A nanobody against a PadR family transcriptional regulator

This site on a PadR family transcriptional regulator from Bacillales posed the problem of covering a largely nonpolar surface spread over helices and loops. Its aromatic and aliphatic side chains called for close packing, while a lysine and exposed backbone groups offered polar partners. The structures and binding effects described here were all inferred by computation, not seen in experiments.

Target sequence: MEFVILGLLLLRDLTQYEIKSILERKVSPFYSASLGSIQAALKKLESGGHADRQEVVQGGRRKLVYAISDEGKRHFLDWMKADVPP

Starting nanobody: QVQLQESGGGLVAAGGSLRLSCAASGNIFSVLQMGWYRQAPGKERELVASILLNGEPDYADSVKGRFTISRDNAKNTVYLAMASLKPEDTAVYYCAAIALLADASGTGFSDMPGYWGQGTQVTVSS

Modelled complex:
Amino acid sequence: MEFVILGLLLLRDLTQYEIKSILERKVSPFYSASLGSIQAALKKLESGGHADRQEVVQGGRRKLVYAISDEGKRHFLDWMKADVPP
Amino acid sequence: QVQLQESGGGLVAAGGSLRLSCAASGNIFSVLQMGWYRQAPGKERELVASILLNGEPDYADSVKGRFTISRDNAKNTVYLAMASLKPEDTAVYYCAAIALLADASGTGFSDMPGYWGQGTQVTVSS
């Protein structure tokens, strides 16, 4: 799940709810898209330095927007270039 | 605008082997993840195996040690080698993929949708 979320964040900054919506509608072959699993994956990406969260106040509500970091971009691109054993 | 084409299904005796193939074609930058689901009559569709672009596999417990997933990234093709087949492996097997769609420049990707194949029947006789 972490690499799929990282790829989505490479496309644009997203809240956890936007990630859930995208996974349910477009990407769900391999993932249940539960908020719990998304939050766990985002926590791992953040603690690994691959994604950053920003608090934004809109409409009187606090929301967390996630963005891929420079390290996250390198990690995703390196992962995409990794050799696959025969 | 990606198409998944499965092949290799059929009828096999218990204890036998089959190899499924699934090729992804279309406007593809990369196929991030490929895999196989199966659905037996009267049961829910279940994950059998998946493989990431880097070759990291994941298996359902029911098939570990008997099934091997692999991929050829140059062909955007995933394989499922099924050995020691049992009657309970009888199902329609569906290819699934998450693709990165090439952008207009061809140097990046514009979207990351999921796709399903049409399914291939595997029947294991006792």

Residues are numbered sequentially along each chain, not by an antibody scheme. Every edit was made to the nanobody, on the current lead, which was at first the starting design.

The first trial, Leu32Ser + Leu53Arg, was predicted to be very harmful. Leu32 in CDR1 had rested against target Phe76 and Trp79, and Leu53 in CDR2 against Trp79 and Met80. The variant had no reliable pose, perhaps because polar groups replaced both leucines on this greasy patch.

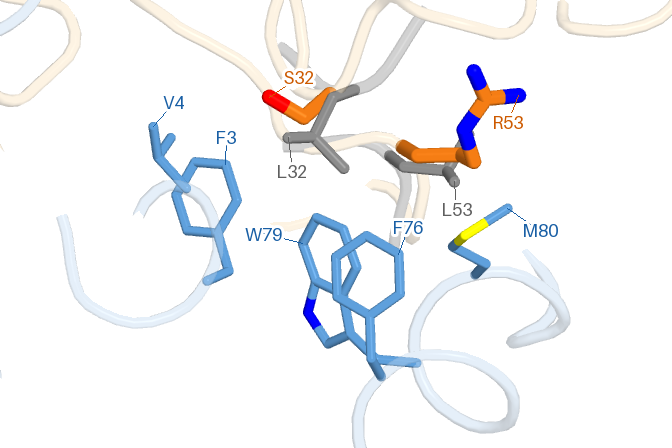
Leu32Ser + Leu53Arg overlaid on the earlier pose near target Phe76, Trp79 and Met80, with old side chains gray, new ones orange and target residues blue. These views use one predicted model apiece and draw its polar contacts as dashes; the text goes by what most predictions agree on, which may be fewer bonds.

Gln33Pro + Leu53Phe was predicted to be harmful. Gln33 in CDR1 had packed against target Phe30 and Tyr31 and hydrogen-bonded to the latter. Proline cannot offer that side-chain bond, and phenylalanine may have crowded Trp79, but the variant's placement was too uncertain to tell.

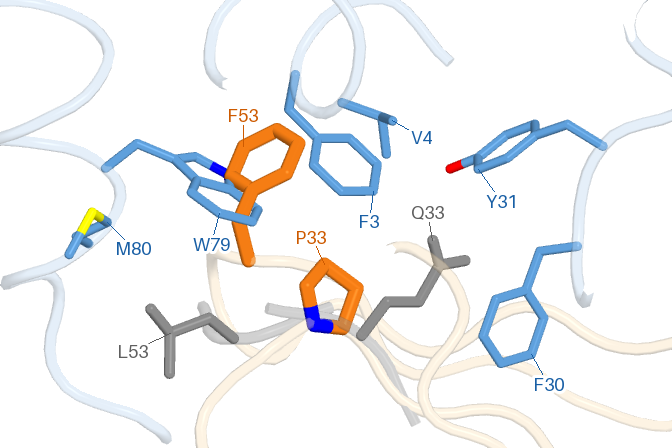
Gln33Pro + Leu53Phe overlaid on the earlier pose near target Phe30, Tyr31, Trp79 and Met80.

On its own, Gly114Ile was predicted to be very harmful. This CDR3 glycine had shared a backbone-to-backbone hydrogen bond with target Lys26. No dependable pose remained, suggesting that the position needed glycine's small size or conformational freedom.

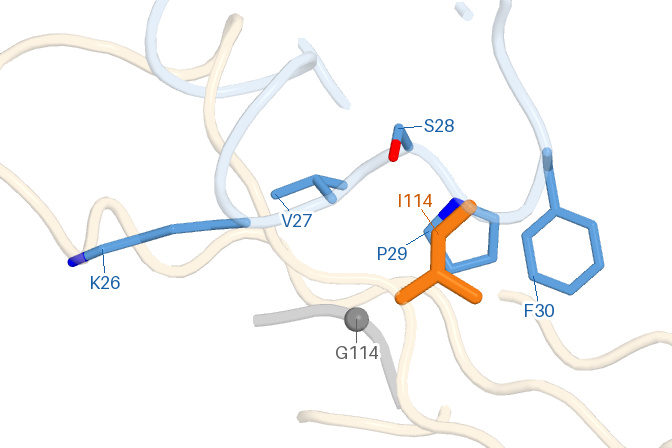
Gly114Ile overlaid on the earlier pose beside target Lys26 to Phe30.

Ser30Tyr + Leu53Asn came out as harmless in the prediction. In CDR1, where serine had only grazed target Met80, Tyr30 packed against it and hydrogen-bonded to its backbone. Asn53 traded leucine's packing for hydrogen bonds to the Trp79 and Met80 backbone, while nanobody Asn54 and Leu100 lost their packing on Trp79 and Met80, respectively. Gains and losses apparently balanced, and the current lead stayed.

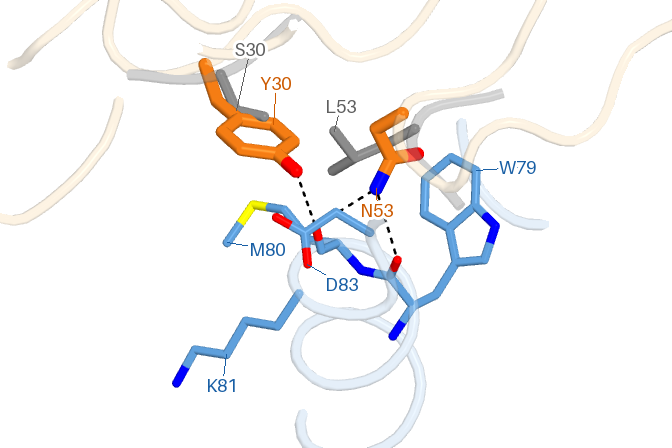
Ser30Tyr + Leu53Asn near target Trp79 and Met80.

The prediction for Leu32Asp + Asn54Leu was very harmful. Leu32 had covered target Phe76 and Trp79, and Asn54 in CDR2 had leaned on Trp79. Burying a carboxylate against aromatic rings is costly, which could explain the lack of a credible pose, though Leu54 may have contributed.

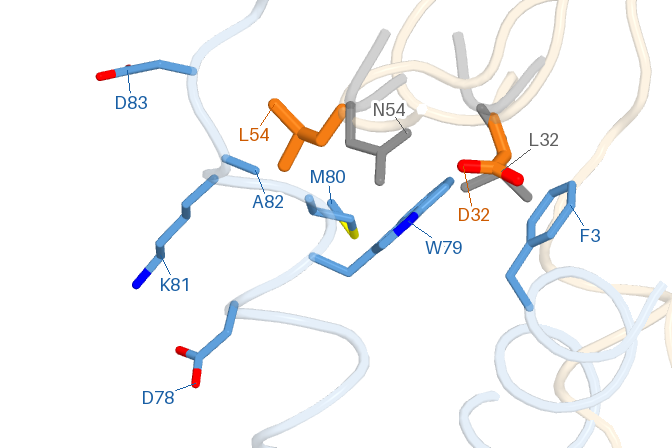
Leu32Asp + Asn54Leu overlaid on the earlier pose near target Trp79 and Met80.

Leu52Asp + Ser110Ile was predicted to be harmless and was not kept. In CDR2, leucine's packing on target Trp79 dwindled to a slight touch with aspartate, while position 110 in CDR3 only brushed target Leu11 before and after. The Leu52 contact seemed dispensable, at least in this pairing.

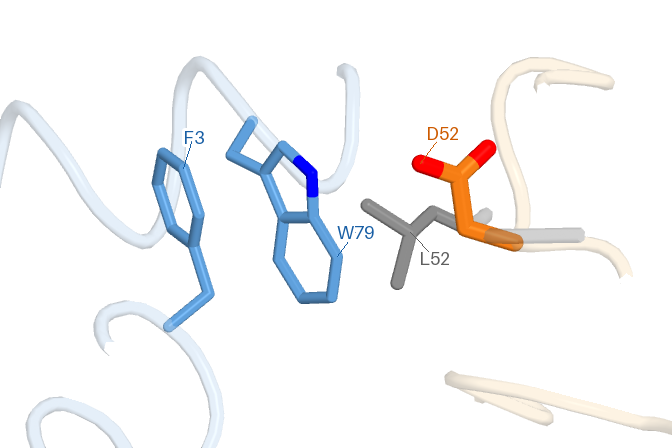
Leu52Asp near target Phe3 and Trp79.

Phe109Asn + Ser110Ala was predicted to be harmful. Phe109 in CDR3 had packed against target Leu10, whereas Ser110 hardly reached Leu11. The variant could not be placed with confidence, and losing the ring seemed the likelier cause.

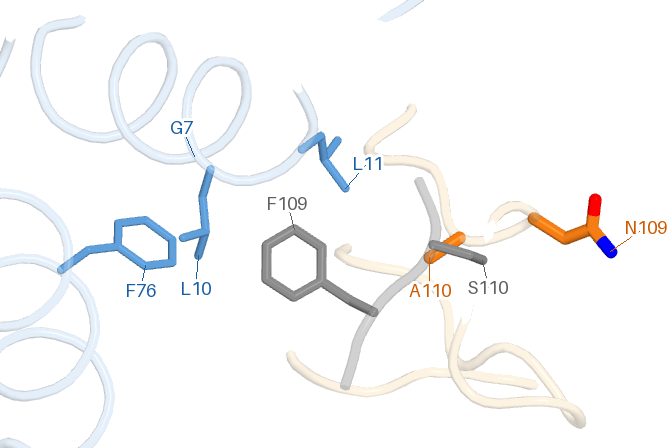
Phe109Asn + Ser110Ala overlaid on the earlier pose near target Leu10, Leu11 and Phe76.

The single edit Leu53Ile was predicted to be helpful and entered the current lead. Isoleucine lay against target Trp79 and Met80, just as leucine had. The contacts did not explain the gain, although branching nearer the backbone may have improved the fit.

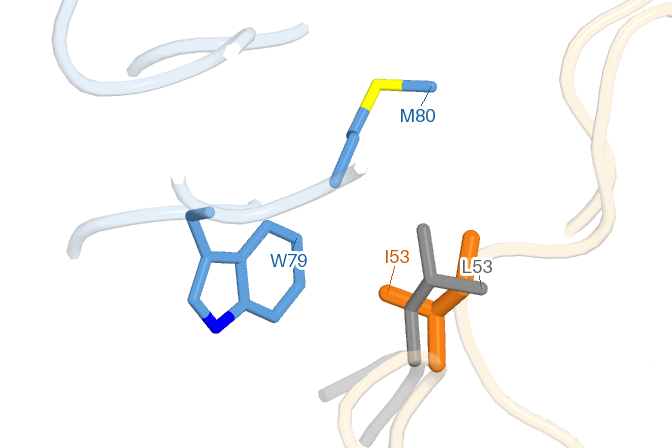
Leu53Ile against target Trp79 and Met80.

Next, Asn54Met + Leu100Asn was predicted to be very harmful. In the current lead, Asn54 only skimmed target Trp79 and Ala82 to Val84, while Leu100 in CDR3 packed on Met80. No trustworthy pose emerged, possibly because a polar amide replaced that nonpolar cover, but neither edit was tested alone.

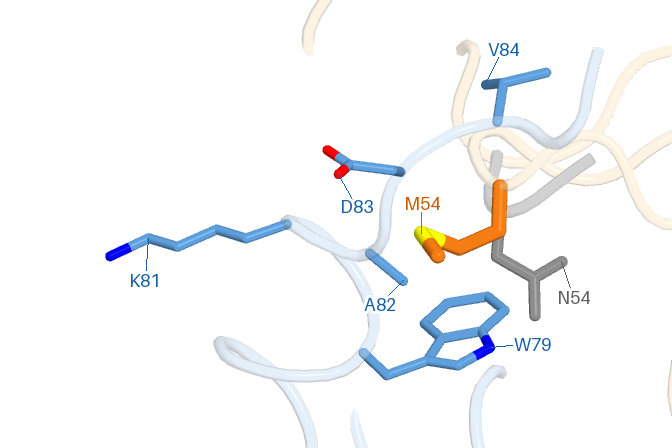
Asn54Met overlaid on the earlier pose near target Trp79 and Ala82 to Val84.

For Ser50Pro + Ile53Val, the predicted effect was very harmful. Ser50 in CDR2 had sat against target Phe30, and Ile53 against Trp79 and Met80. Proline may have distorted the strand and valine may have reached less far, but the modelled complex was too uncertain to show either.

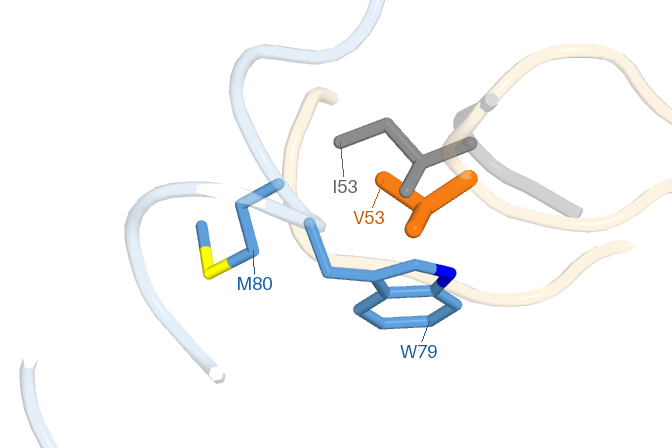
Ile53Val overlaid on the earlier pose near target Trp79 and Met80.

Leu32Lys + Ile53Asp was predicted to be very harmful. Leu32 by then contacted target Val4, Phe76, Trp79 and Met80, and Ile53 shared the last two. The variant found no convincing pose, plausibly because charged groups gave up water to face a nonpolar surface.

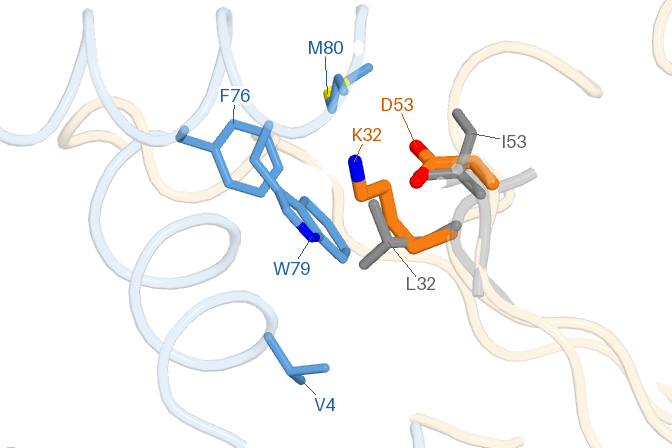
Leu32Lys + Ile53Asp overlaid on the earlier pose near target Val4, Phe76, Trp79 and Met80.

Gln33Val + Phe109Val was computed to be very harmful. Gln33 had hydrogen-bonded to target Tyr31, and the Phe109 ring had spanned Leu10, Leu11 and Phe76. Valine can supply neither that bond nor that reach, so either edit might explain why no reliable pose was found.

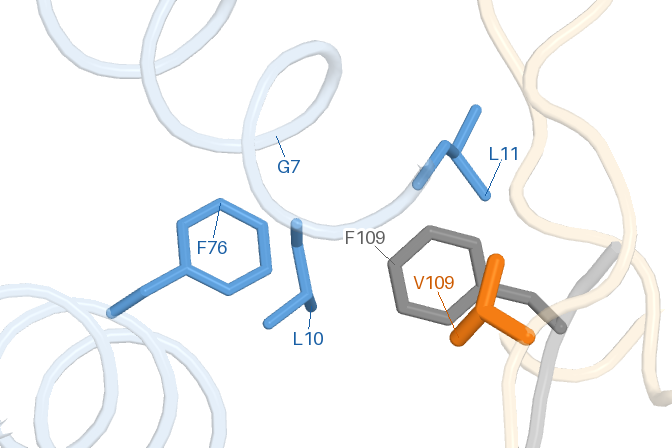
Phe109Val near target Gly7, Leu10, Leu11 and Phe76.

Ser30Arg + Met34Gln was predicted to be helpful, and both edits were carried forward. Arg30 packed on target Met80, which serine had scarcely reached. Position 34 in CDR1 remained marginal to target Phe30, and framework Tyr37 lost its packing on target Pro29. Arginine's long aliphatic stem may have helped, but the trial did not separate the edits.

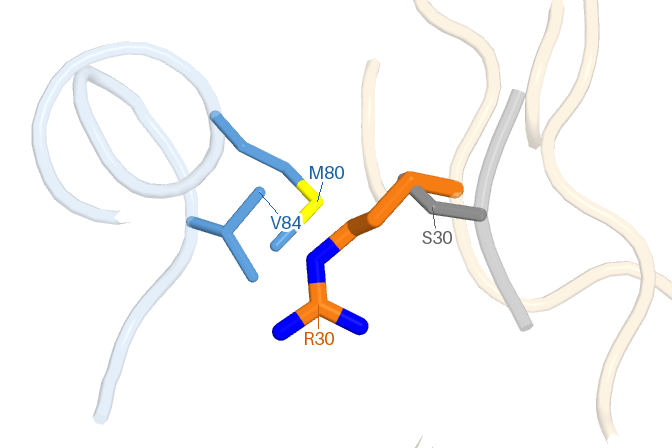
Ser30Arg near target Met80 and Val84.

Phe109Tyr + Pro113Tyr was predicted to be very helpful and became the current lead. Tyr109 kept the ring's contacts with target Leu10, Leu11 and Phe76, and added packing on Gly7 and a hydrogen bond to its backbone. Also in CDR3, Tyr113 lay against target Lys26, which proline had only grazed, and nanobody Met112 gained contact with Val27. Either tyrosine, or both, could have produced the gain.

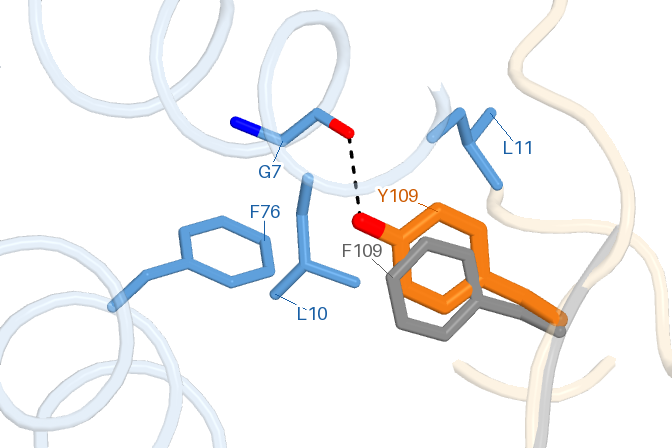
Phe109Tyr near target Gly7, Leu10, Leu11 and Phe76.

Leu32Val + Gly114Asp was predicted to be very harmful. Val32 kept target Trp79 but lost Phe76 and Met80. Asp114 retained the backbone bond to Lys26, packed on Lys26, Val27 and Pro29, and hydrogen-bonded to Ser28, while nanobody Tyr37 shifted from target Phe30 to Pro29. The added contacts did not account for the outcome, though a side chain at 114 may have disturbed the fit against this target loop.

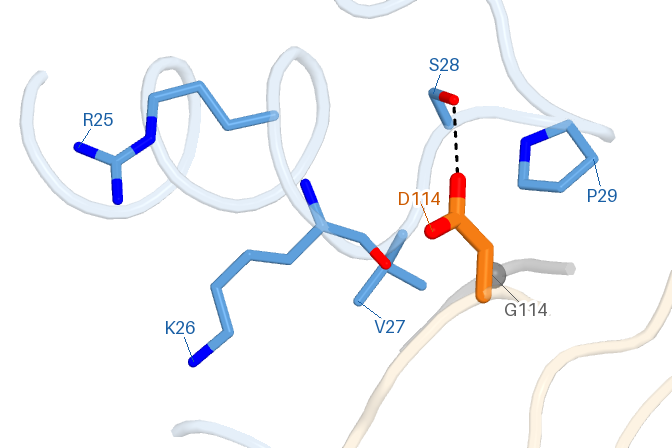
Gly114Asp beside target Arg25 to Pro29.

Leu32Ile alone was predicted to be harmless and was not adopted. Like valine, isoleucine kept target Trp79 and gave up Phe76 and Met80. Those contacts thus seemed expendable, which pointed toward Asp114 as the larger problem in the previous trial.

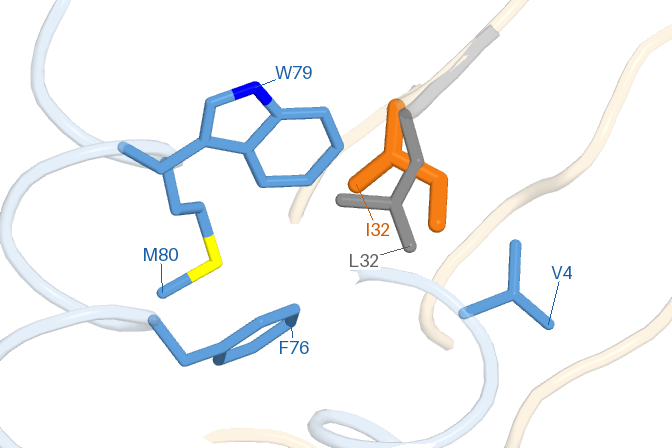
Leu32Ile near target Val4, Phe76, Trp79 and Met80.

Leu52Phe + Met112Ile was predicted to be harmful. Phe52 packed on target Trp79 as leucine had, but Ile112 kept only Gly7 and Leu8, losing methionine's contacts with Val4 and Val27. Nanobody Gln33 and Ala96 also lost packing on target Tyr31 and Pro29, respectively. The shorter, branched side chain at 112 probably filled its space less well.

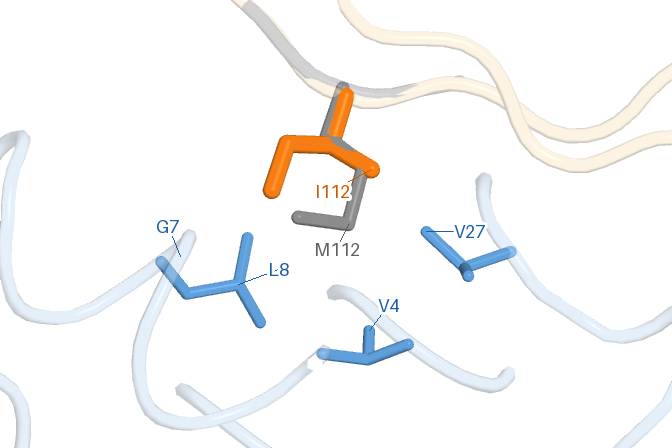
Met112Ile near target Val4, Gly7, Leu8 and Val27.

The pair Met112Ile + Gly114Phe was predicted to be very harmful. Ile112 again missed target Val4 and Val27. Phe114 kept the Lys26 backbone bond and packed on Val27, Pro29 and Phe30, but nanobody Tyr37 moved its hydrogen bond from target Phe30 to Pro29, and Ala96 lost Pro29. As with aspartate, bulk at 114 may have disturbed the neighboring contacts.

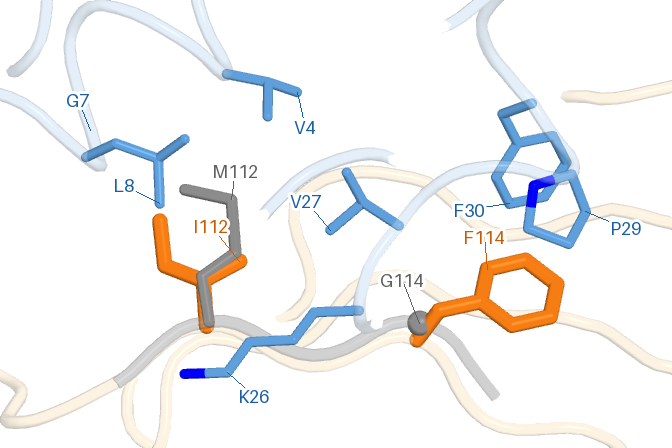
Met112Ile + Gly114Phe near target Val4, Leu8, Lys26, Val27, Pro29 and Phe30.

The best design overall carried Ser30Arg + Met34Gln + Leu53Ile + Phe109Tyr + Pro113Tyr. It was predicted to be a large improvement on the start, with a confidently modelled interface.

Final nanobody: QVQLQESGGGLVAAGGSLRLSCAASGNIFRVLQQGWYRQAPGKERELVASILINGEPDYADSVKGRFTISRDNAKNTVYLAMASLKPEDTAVYYCAAIALLADASGTGYSDMYGYWGQGTQVTVSS

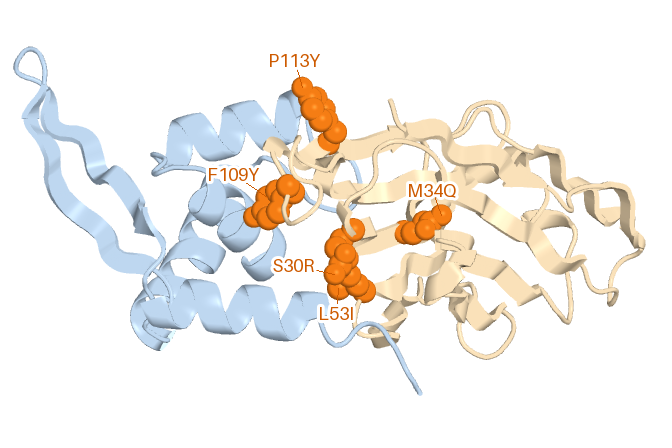
The final complex, with the target pale blue, the nanobody pale orange and side chains that differ from the start as orange spheres.

For this target, the predictions favored nonpolar cover over its Phe76, Trp79 and Met80, with leucine or isoleucine at nanobody position 32, isoleucine at 53, and Phe29 and Arg30 alongside. In CDR3 they favored tyrosine at 109, combining ring packing with a bond to the target Gly7 backbone, together with tyrosine at 113 against Lys26, a long, flexible methionine at 112 and glycine at 114. Nanobody Gln33 bonded to target Tyr31, Asp111 formed a salt bridge with Lys26, and Tyr37, Leu47, Ser50, Ala96 and Ile98 surrounded target Phe30, although most of these were never varied.

The predictions most clearly disfavored a side chain at 114, even one that added contacts. Polar or charged residues at 32, charges at 53, loss of the ring at 109, isoleucine at 112, replacement of Gln33 or Leu100 and proline at 50 also accompanied poorer predictions, but only in paired edits, so their individual costs remained uncertain.